# Shaping a nanobody against an Activator of Hsp90 ATPase-like protein

How can a binder cover oily side chains without stranding the polar groups beside them? This site on the Activator of Hsp90 ATPase-like protein from Bacteroidota poses that problem. Its loops mix phenylalanine, leucine and isoleucine with acidic residues, and the adjoining helical surface is largely polar.

Target sequence: METETKNYTFSFESSQTPQTIFETLIDVRKWWVGLFDEDIQGNSDILYEEFTFRAGDGIHYSRQQLNDLIHNQKVFWKVTESYHSFIEKTDEWTNTKFGFEISKEGDKSKVTFTHYGLVPKFECYNDCSSAWTQYLEILAEKLK

Starting nanobody: EVQLVESGGGLVQAGGSLRLSCVASGIDLSNRMNAWYRQPPGNERDWVATIGNLFIVYADSVKGRFTVSRDNAKNTLYLQMNSLEPEDTATYYCWDMNTNIWGQGTLVTVSS

Here is the predicted structure of the unmutated complex.
């Protein structure tokens, strides 16, 4: 069925310029915070550099590398290491990728987040998708 | 209409305990992420604890003292607060992450 293999995605519109949007997105400290006492170390905004994300009491740990970047249009990170302490396949995020595409639509921009590999069969899917949606709804409001 | 209603707040002396409840209507709390937040007087709203489908996590400031639980049959989220300290004084809110709906809050005052 289509839904069993569909990657998590979330889209919103913004009245900000593609440059302003891009500058916000590439710095994960501006949007991937505020829900679980997140600790982010490293650089999300330098091509091929890595950052780590740790949330809660370590229930989520992941390491990401920026490796797909088109200025003002596209920013994607590859998950190079992951550990979710609450599931059996603790590293299921490893080798997935997530990020944003920005497209101009009239006098507004459309921002699309996709987590390639995050599909409903993942043990964490319900929790992970709920968390993504909340971070991204806050980001959408920030960039409206 | 989705609604979350907190109760159980009140005045308690330091070292005491309280149990807060959050009754949901219009949604089923099962298979959701729900959280407790608190807003100390004159301050920003702070995260306290989250219960997901597979996990429960706590802010460092409340670990070992607070316990979150959920009774799906009663559609109710609970926060058991033990060993209360004056800095726990705040209005406590429950929150459903999936709908982004907040309750109205219940005030907890911890006296020294």
């Amino acid at each position: 069925m289509e839904t069993e293999t569909k990657n998590y995605t979330f889209s919103f519109e913004s009245s900000q310029t593609p440059q302003t949007i891009f500058e916000t997105l590439i710095d994960v400290r501006k949007w991937w915070v505020g829900l679980f006492d997140e600790d982010i170390q490293g650089n999300s905004d330098i091509l091929y550099e890595e950052f780590t994300f740790r949330a809660g009491d370590g229930i989520h740990y992941s390491r990401q590398q920026l490796n797909d970047l088109i200025h003002n249009q596209k920013v994607f990170w590859k998950v190079t290491e992951s550990y979710h302490s609450f599931i059996e396949k603790t590293d299921e995020w490893t080798n997935t990728k997530f990020g944003f595409e920005i497209s101009k639509e009239g006098d507004k921009s459309k921002v699309t987040f996709t987590h390639y590999g995050l599909v409903p069969k993942f043990e964490c899917y319900n929790d992970c998708s709920s968390a993504w949606t909340q971070y991204l709804e806050i980001l959408a409001e920030k960039l409206k | 209409e989705v609604q979350l209603v907190e109760s159980g707040g009140g005045l308690v002396q330091a070292g005491g305990s309280l149990r807060l409840s959050c009754v949901a209507s219009g949604i089923d709390l099962s298979n959701r992420m729900n959280a407790w937040y608190r807003q100390p007087p004159g301050n920003e709203r702070d995260w306290v604890a989250t219960i997901g489908n597979l996990f429960i996590v706590y802010a460092d400031s409340v670990k070992g003292r607070f316990t979150v639980s959920r009774d799906n049959a009663k559609n109710t989220l609970y926060l058991q607060m033990n060993s209360l300290e004056p800095e726990d004084t705040a209005t406590y809110y429950c929150w459903d992450m999936n709908t982004n709906i907040w309750g109205q809050g219940t005030l907890v005052t911890v006296s020294s």

Every structure and binding outcome here is a computer prediction, not a laboratory measurement. Numbering runs sequentially along each chain, following no antibody scheme. Each round mutates the best design so far, called the parent.

## Round 1: asparagine 53 to arginine

Does this CDR2 mutation weaken binding?

Result: No, predicted binding looks unaffected.

Asn53 packs against and hydrogen-bonds to target Asp127. Arginine bonds to the backbone of target Glu123 instead, and neighbouring binder residues also lose contact with Asp127. Binder Tyr37 gains a bond to the backbone of target Leu35, so gains may offset losses. The parent stays.

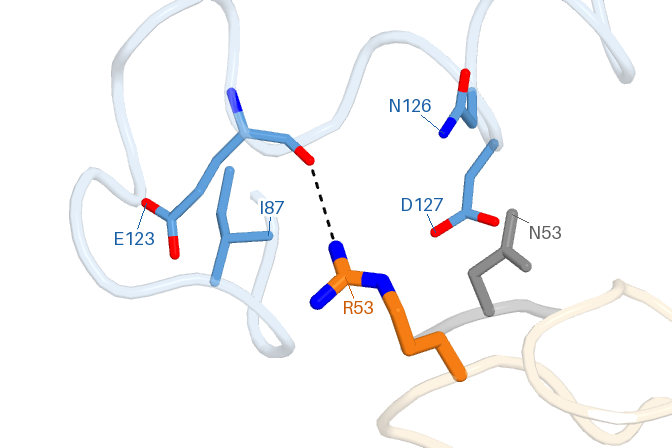
Asparagine 53 (gray) to arginine (orange), with target Ile87, Glu123, Asn126 and Asp127 in blue. Dashes in these pictures mark polar contacts in a single prediction; some don't hold up in repeat predictions, and the text doesn't count them.

## Round 2: methionine 97 to phenylalanine

If the parent acquires this CDR3 mutation, which way does binding move?

Result: Upward, the prediction says.

Both side chains lie against target Phe36 and Gln134, but a rigid ring may fit there better than flexible methionine. Binder Tyr37 also gains its bond to the backbone of target Leu35. Phe97 is carried forward.

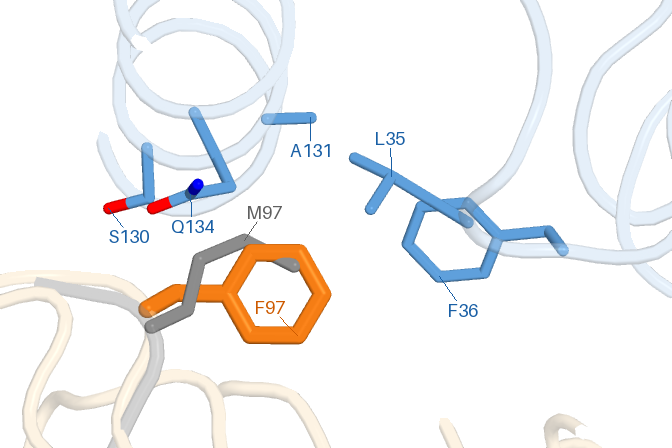
Methionine 97 to phenylalanine, with target Leu35, Phe36 and Gln134.

## Round 3: leucine 54 to phenylalanine

Suppose this ring enters CDR2. What happens to binding?

Result: It is predicted to weaken.

Leu54 rests on target Phe86 and makes a backbone hydrogen bond to target Asp127. Phenylalanine keeps the packing but loses the bond, perhaps because its bulk shifts the loop. Leucine stays.

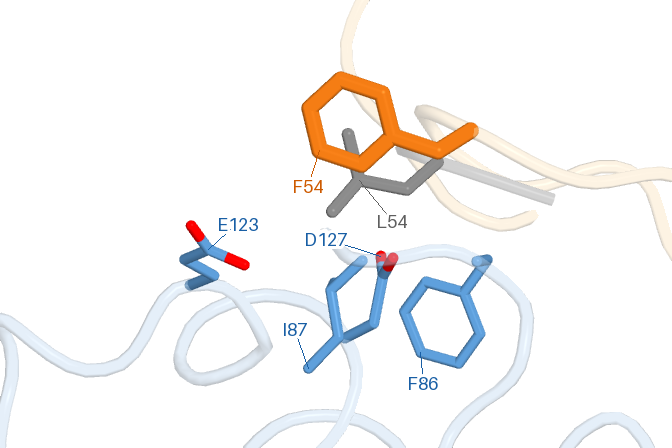
Leucine 54 to phenylalanine, with target Phe86 and Asp127.

## Round 4: threonine 50 to methionine, leucine 54 to isoleucine, valine 57 to arginine

True or false: these CDR2 mutations favor binding.

Result: False; predicted binding falls sharply.

In the parent, Thr50 meets target Phe36, Leu54 meets target Phe86, and Val57 meets target Gly56 and Ile59. The variant cannot be placed reliably. New shapes and a charge may disrupt this oily patch, but no single mutation can be blamed. None is kept.

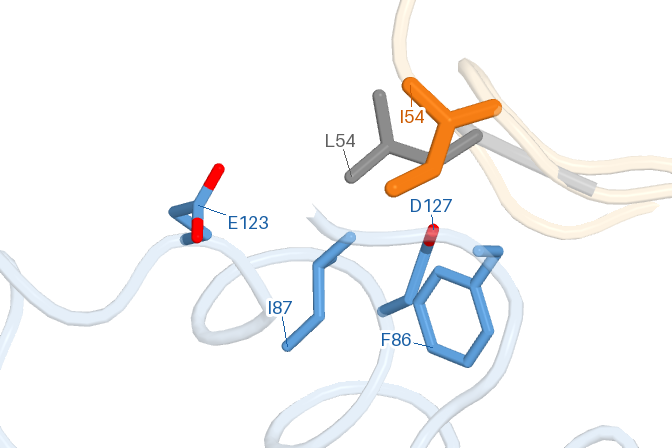
Leucine 54 to isoleucine, overlaid on the parent's pose, with target Phe86 and Asp127.

## Round 5: valine 57 to alanine

Would this smaller CDR2 side chain strengthen the grip?

Result: Yes, modelled binding strengthens greatly.

Valine touches target Gly56 and Ile59, whereas alanine touches target Asp57 and Ile59. Binder Tyr58 gains a backbone hydrogen bond to that aspartate, and binder Asp60 no longer sits close to its like charge. Trimming the side chain probably lets the segment settle more comfortably. Ala57 joins the parent.

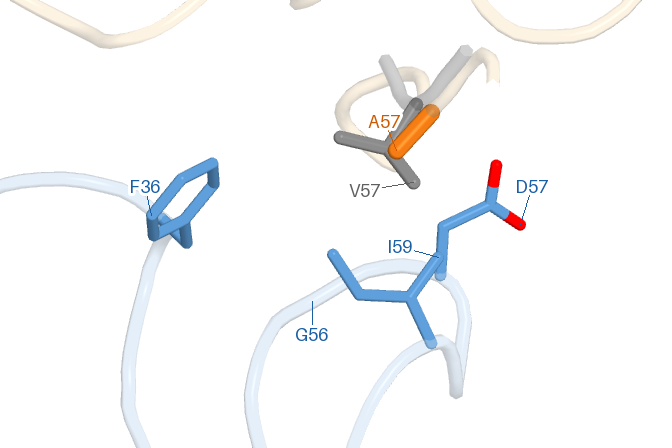
Valine 57 to alanine, with target Gly56, Asp57 and Ile59.

## Round 6: asparagine 53 to arginine

With Phe97 and Ala57 in the binder, does this mutation weaken binding?

Result: Yes, by a large predicted margin.

Arginine reaches the backbone of target Glu123 and keeps a backbone bond to target Asp127, but gives up asparagine's side-chain bond and packing there. The contacts do not explain why this costs so much more than in round 1. The parent stands.

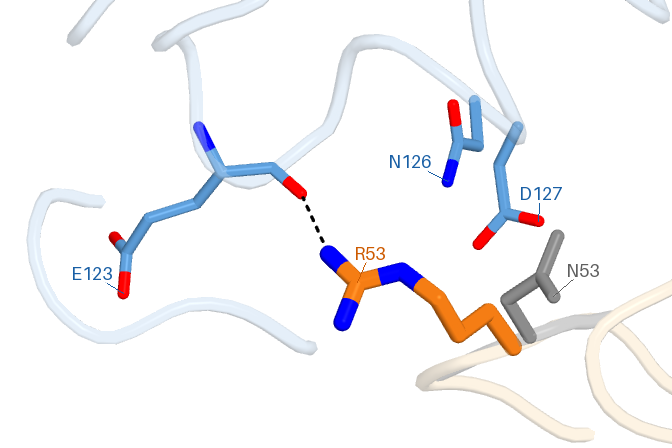
Asparagine 53 to arginine, with target Glu123, Asn126 and Asp127.

## Round 7: methionine 33 to tyrosine

If CDR1 acquires this mutation, where does binding go?

Result: Steeply downward, by prediction.

Met33 nestles among target Phe36, Asp127 and Ser130. With tyrosine, no dependable arrangement emerges, suggesting that a stiff ring cannot fit where methionine bends. Methionine stays.

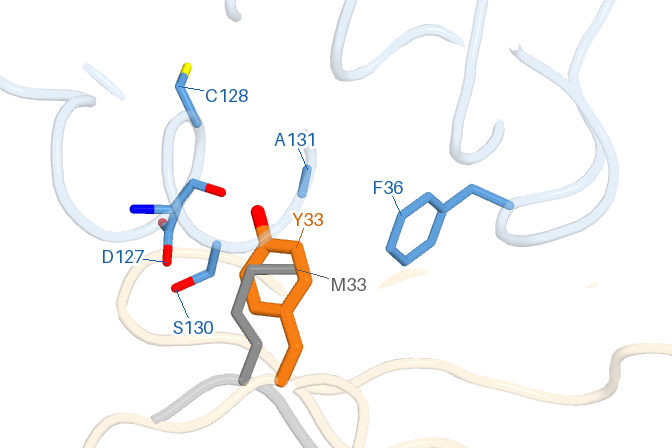
Methionine 33 to tyrosine, with target Phe36, Asp127 and Ser130.

## Round 8: asparagine 100 to arginine

Suppose CDR3 gains this positive charge. What happens?

Result: Little change in binding is predicted.

Arginine keeps asparagine's contact with target Gln134 and adds a salt bridge to target Glu137. Shedding water and immobilizing a long side chain may cancel the attraction. It is not adopted.

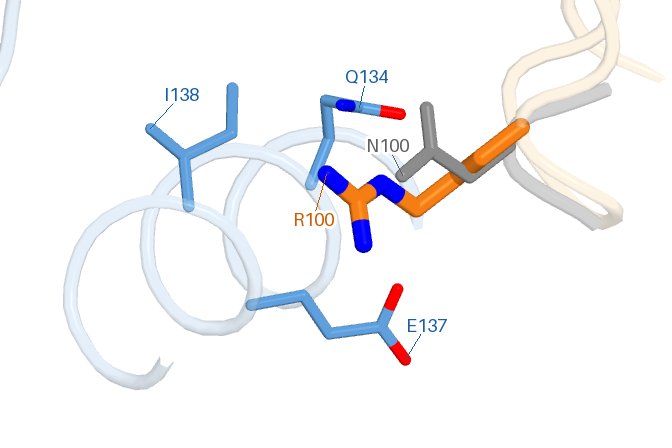
Asparagine 100 to arginine, with target Gln134, Glu137 and Ile138.

## Round 9: glycine 52 to aspartate, leucine 54 to asparagine, isoleucine 56 to threonine

True or false: this more polar CDR2 favors binding.

Result: False; computed binding is far weaker.

Gly52 and Ile56 only graze target Asp127 and Asp57, respectively, while Leu54 covers target Phe86. The variant has no trustworthy placement. An acid near Asp127 or lost oily contact could each hurt, but their effects cannot be separated. All three are dropped.

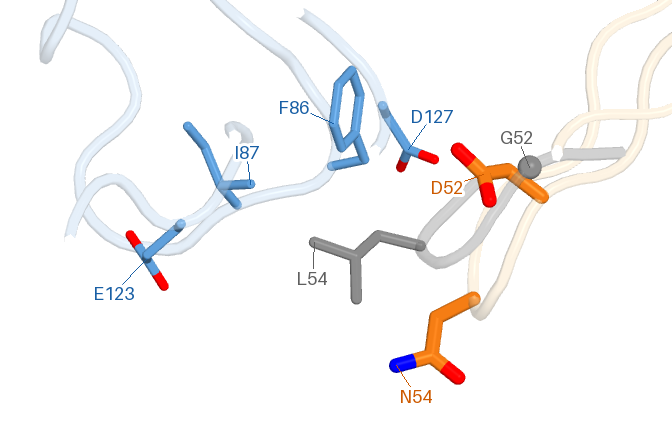
Leucine 54 to asparagine and glycine 52 to aspartate, overlaid on the parent's pose, with target Phe86 and Asp127.

## Round 10: leucine 54 to histidine

Would histidine here strengthen the grip?

Result: No, the predicted grip weakens greatly.

Like phenylalanine, histidine still touches target Phe86 but loses the backbone bond to target Asp127. Binder Asn53 loses its backbone bond too, and binder Asp60 again approaches target Asp57. A ring here seems to unsettle the loop, so leucine remains.

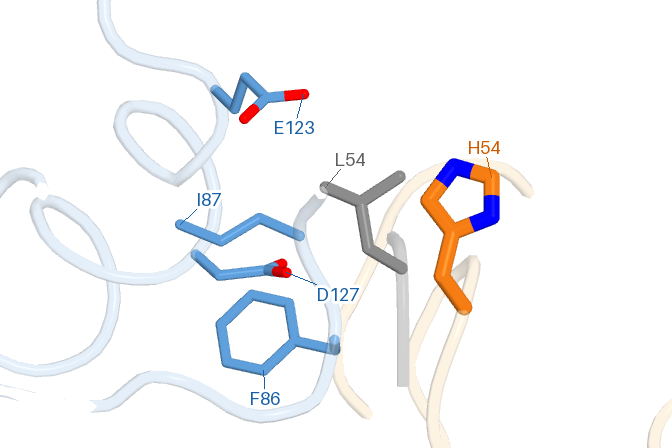
Leucine 54 to histidine, with target Phe86 and Asp127.

## Round 11: tyrosine 58 to tryptophan

Does enlarging this CDR2 ring weaken binding?

Result: Yes, modelled binding drops sharply.

Tyr58's backbone bond to target Asp57 disappears, and tryptophan scarcely reaches that residue. Binder Ala57 also leaves it, while binder Asp60 draws near. The larger ring appears to undo the arrangement gained in round 5 and is discarded.

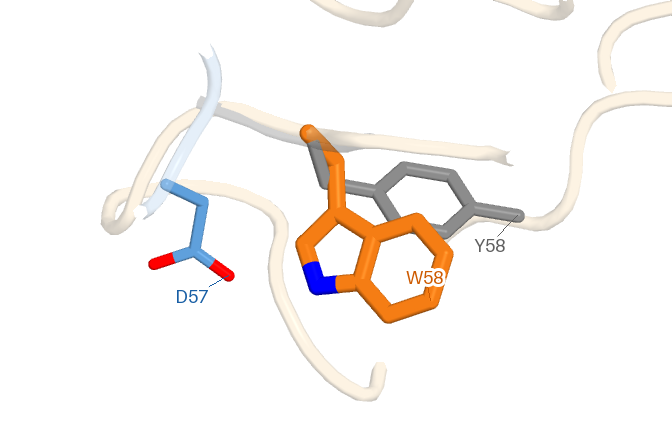
Tyrosine 58 to tryptophan, with target Asp57.

## Round 12: asparagine 34 to leucine

If the parent takes this CDR1 mutation, which way does binding move?

Result: Probably nowhere; the prediction stays flat.

Neither residue makes lasting contact with the target, which likely explains the indifference. The parent is unchanged.

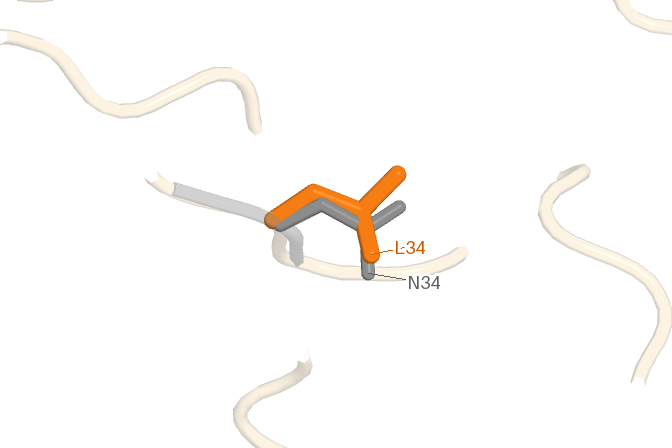
Asparagine 34 to leucine, with no target residue near enough to draw.

## Round 13: asparagine 53 to arginine, tryptophan 95 to histidine, asparagine 98 to aspartate

Suppose these arrive together in CDR2 and CDR3. What happens to binding?

Result: It is expected to improve.

Arg53 now forms a salt bridge with target Asp127, keeps the backbone bond there, and hydrogen-bonds to target Ser130 and the backbone of target Asn126. His95 trades tryptophan's packing against target Leu35 for a hydrogen bond to target Gln134. Asp98 bonds to Ser130, which the parent's asparagine only brushes.

This network plausibly suits the polar helical surface. Arginine alone does not help in rounds 1 and 6, so the credit belongs to the combination. All three are carried forward.

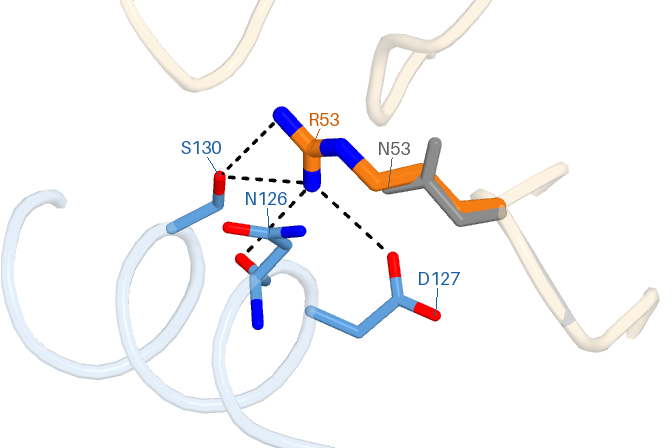
Asparagine 53 to arginine, with target Asn126, Asp127 and Ser130.

## Round 14: leucine 54 to arginine, phenylalanine 97 to aspartate, asparagine 100 to serine

True or false: relative to the parent, this trio favors binding.

Result: False; it is predicted to disfavor binding strongly.

In the parent, Leu54 covers target Phe86, Phe97 spans target Phe36, Ser130, Ala131 and Gln134, and Asn100 bonds to that glutamine. No reliable complex emerges for the variant. Putting charges at two hydrophobic contacts is a plausible cause, though no mutation is isolated. The parent stands.

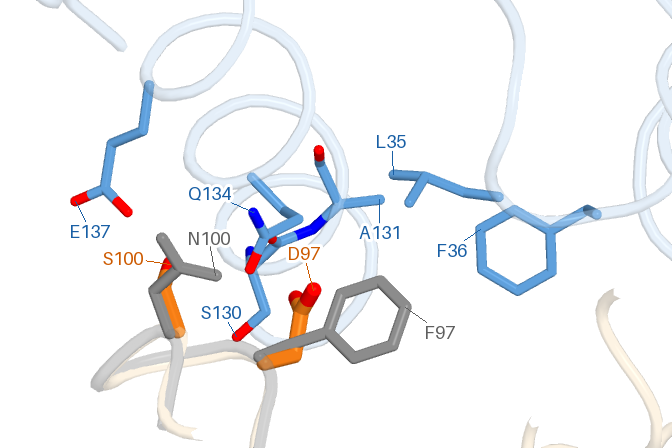
Phenylalanine 97 to aspartate and asparagine 100 to serine, overlaid on the parent's pose, with target Phe36, Ala131 and Gln134.

## Round 15: phenylalanine 55 to leucine

Would this CDR2 mutation tighten the grip?

Result: No, predicted binding stays roughly level.

Leucine loses target Phe36 but still covers target Ile59 and Phe86. It gains a backbone bond to target Asp127, while binder Arg53 loses its salt bridge there. A smaller hydrophobic residue apparently suffices, but the parent keeps Phe55.

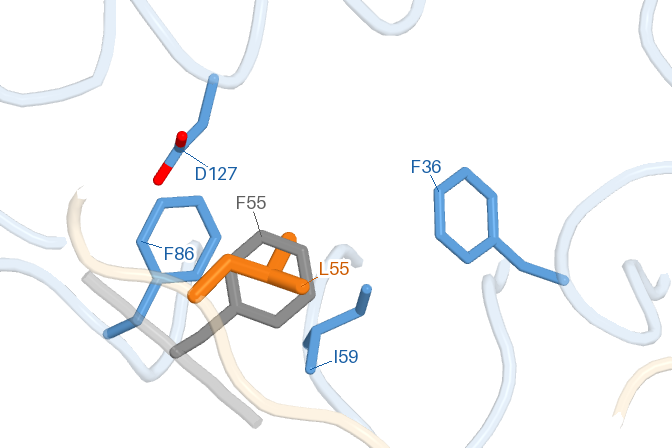
Phenylalanine 55 to leucine, with target Phe36, Ile59, Phe86 and Asp127.

## Round 16: leucine 54 to tyrosine, phenylalanine 55 to isoleucine, aspartate 98 to serine

Do these mutations weaken binding?

Result: Yes, severely, according to the prediction.

Tyr54 abandons target Phe86 and Asp127 for target Ile87 and Glu88. Ile55 keeps target Ile59 and Phe86 but loses Phe36 and Asp127, and Ser98 swaps target Ser130 for Asn126 and Asp127. The binder seems to slide across the site, with no one mutation clearly responsible. None is retained.

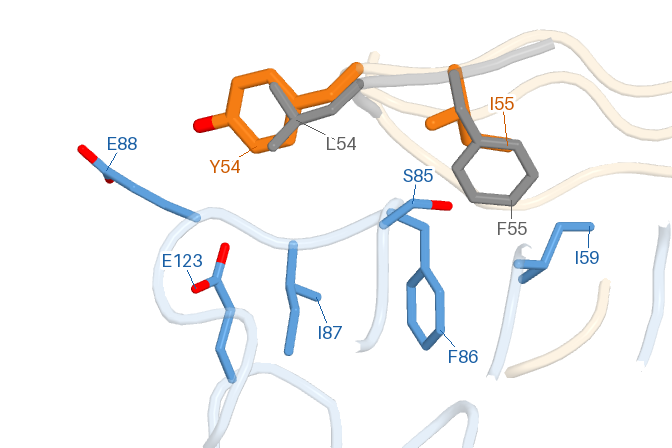
Phenylalanine 55 to isoleucine and leucine 54 to tyrosine, with the parent overlaid on the new pose beside target Ile59, Phe86, Ile87 and Glu88.

## The final design

The best design comes from round 13 and is predicted to bind far better than the start. Its new residues are Arg53, Ala57, His95, Phe97 and Asp98.

Final sequence: EVQLVESGGGLVQAGGSLRLSCVASGIDLSNRMNAWYRQPPGNERDWVATIGRLFIAYADSVKGRFTVSRDNAKNTLYLQMNSLEPEDTATYYCHDFDTNIWGQGTLVTVSS

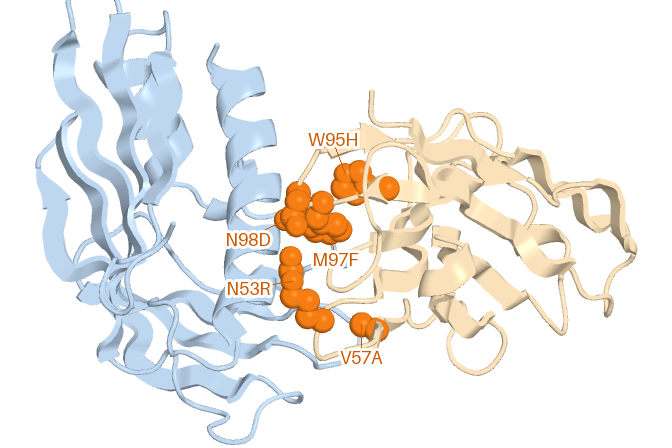
The final complex, with the target pale blue, the binder pale orange and side chains changed from the start as orange spheres.

## What this target wants

The predictions favor hydrophobic cover for target Phe36, Ile59 and Phe86: leucine at binder position 54, phenylalanine or leucine at 55, and phenylalanine at 97, supported by binder Trp47 and Thr50. Beside target Asp57, they favor a small alanine at 57 and tyrosine at 58, with binder Lys63 supplying a salt bridge.

Along target Asp127, Ser130 and Gln134, they favor the binder's flexible Met33 and its polar set of Arg53, His95 and Asp98, taken together.

They disfavor rings at binder position 54, tyrosine at 33, tryptophan at 58, and combinations that put charged or polar groups on the oily contacts. An extra salt bridge, as at position 100, need not improve predicted binding.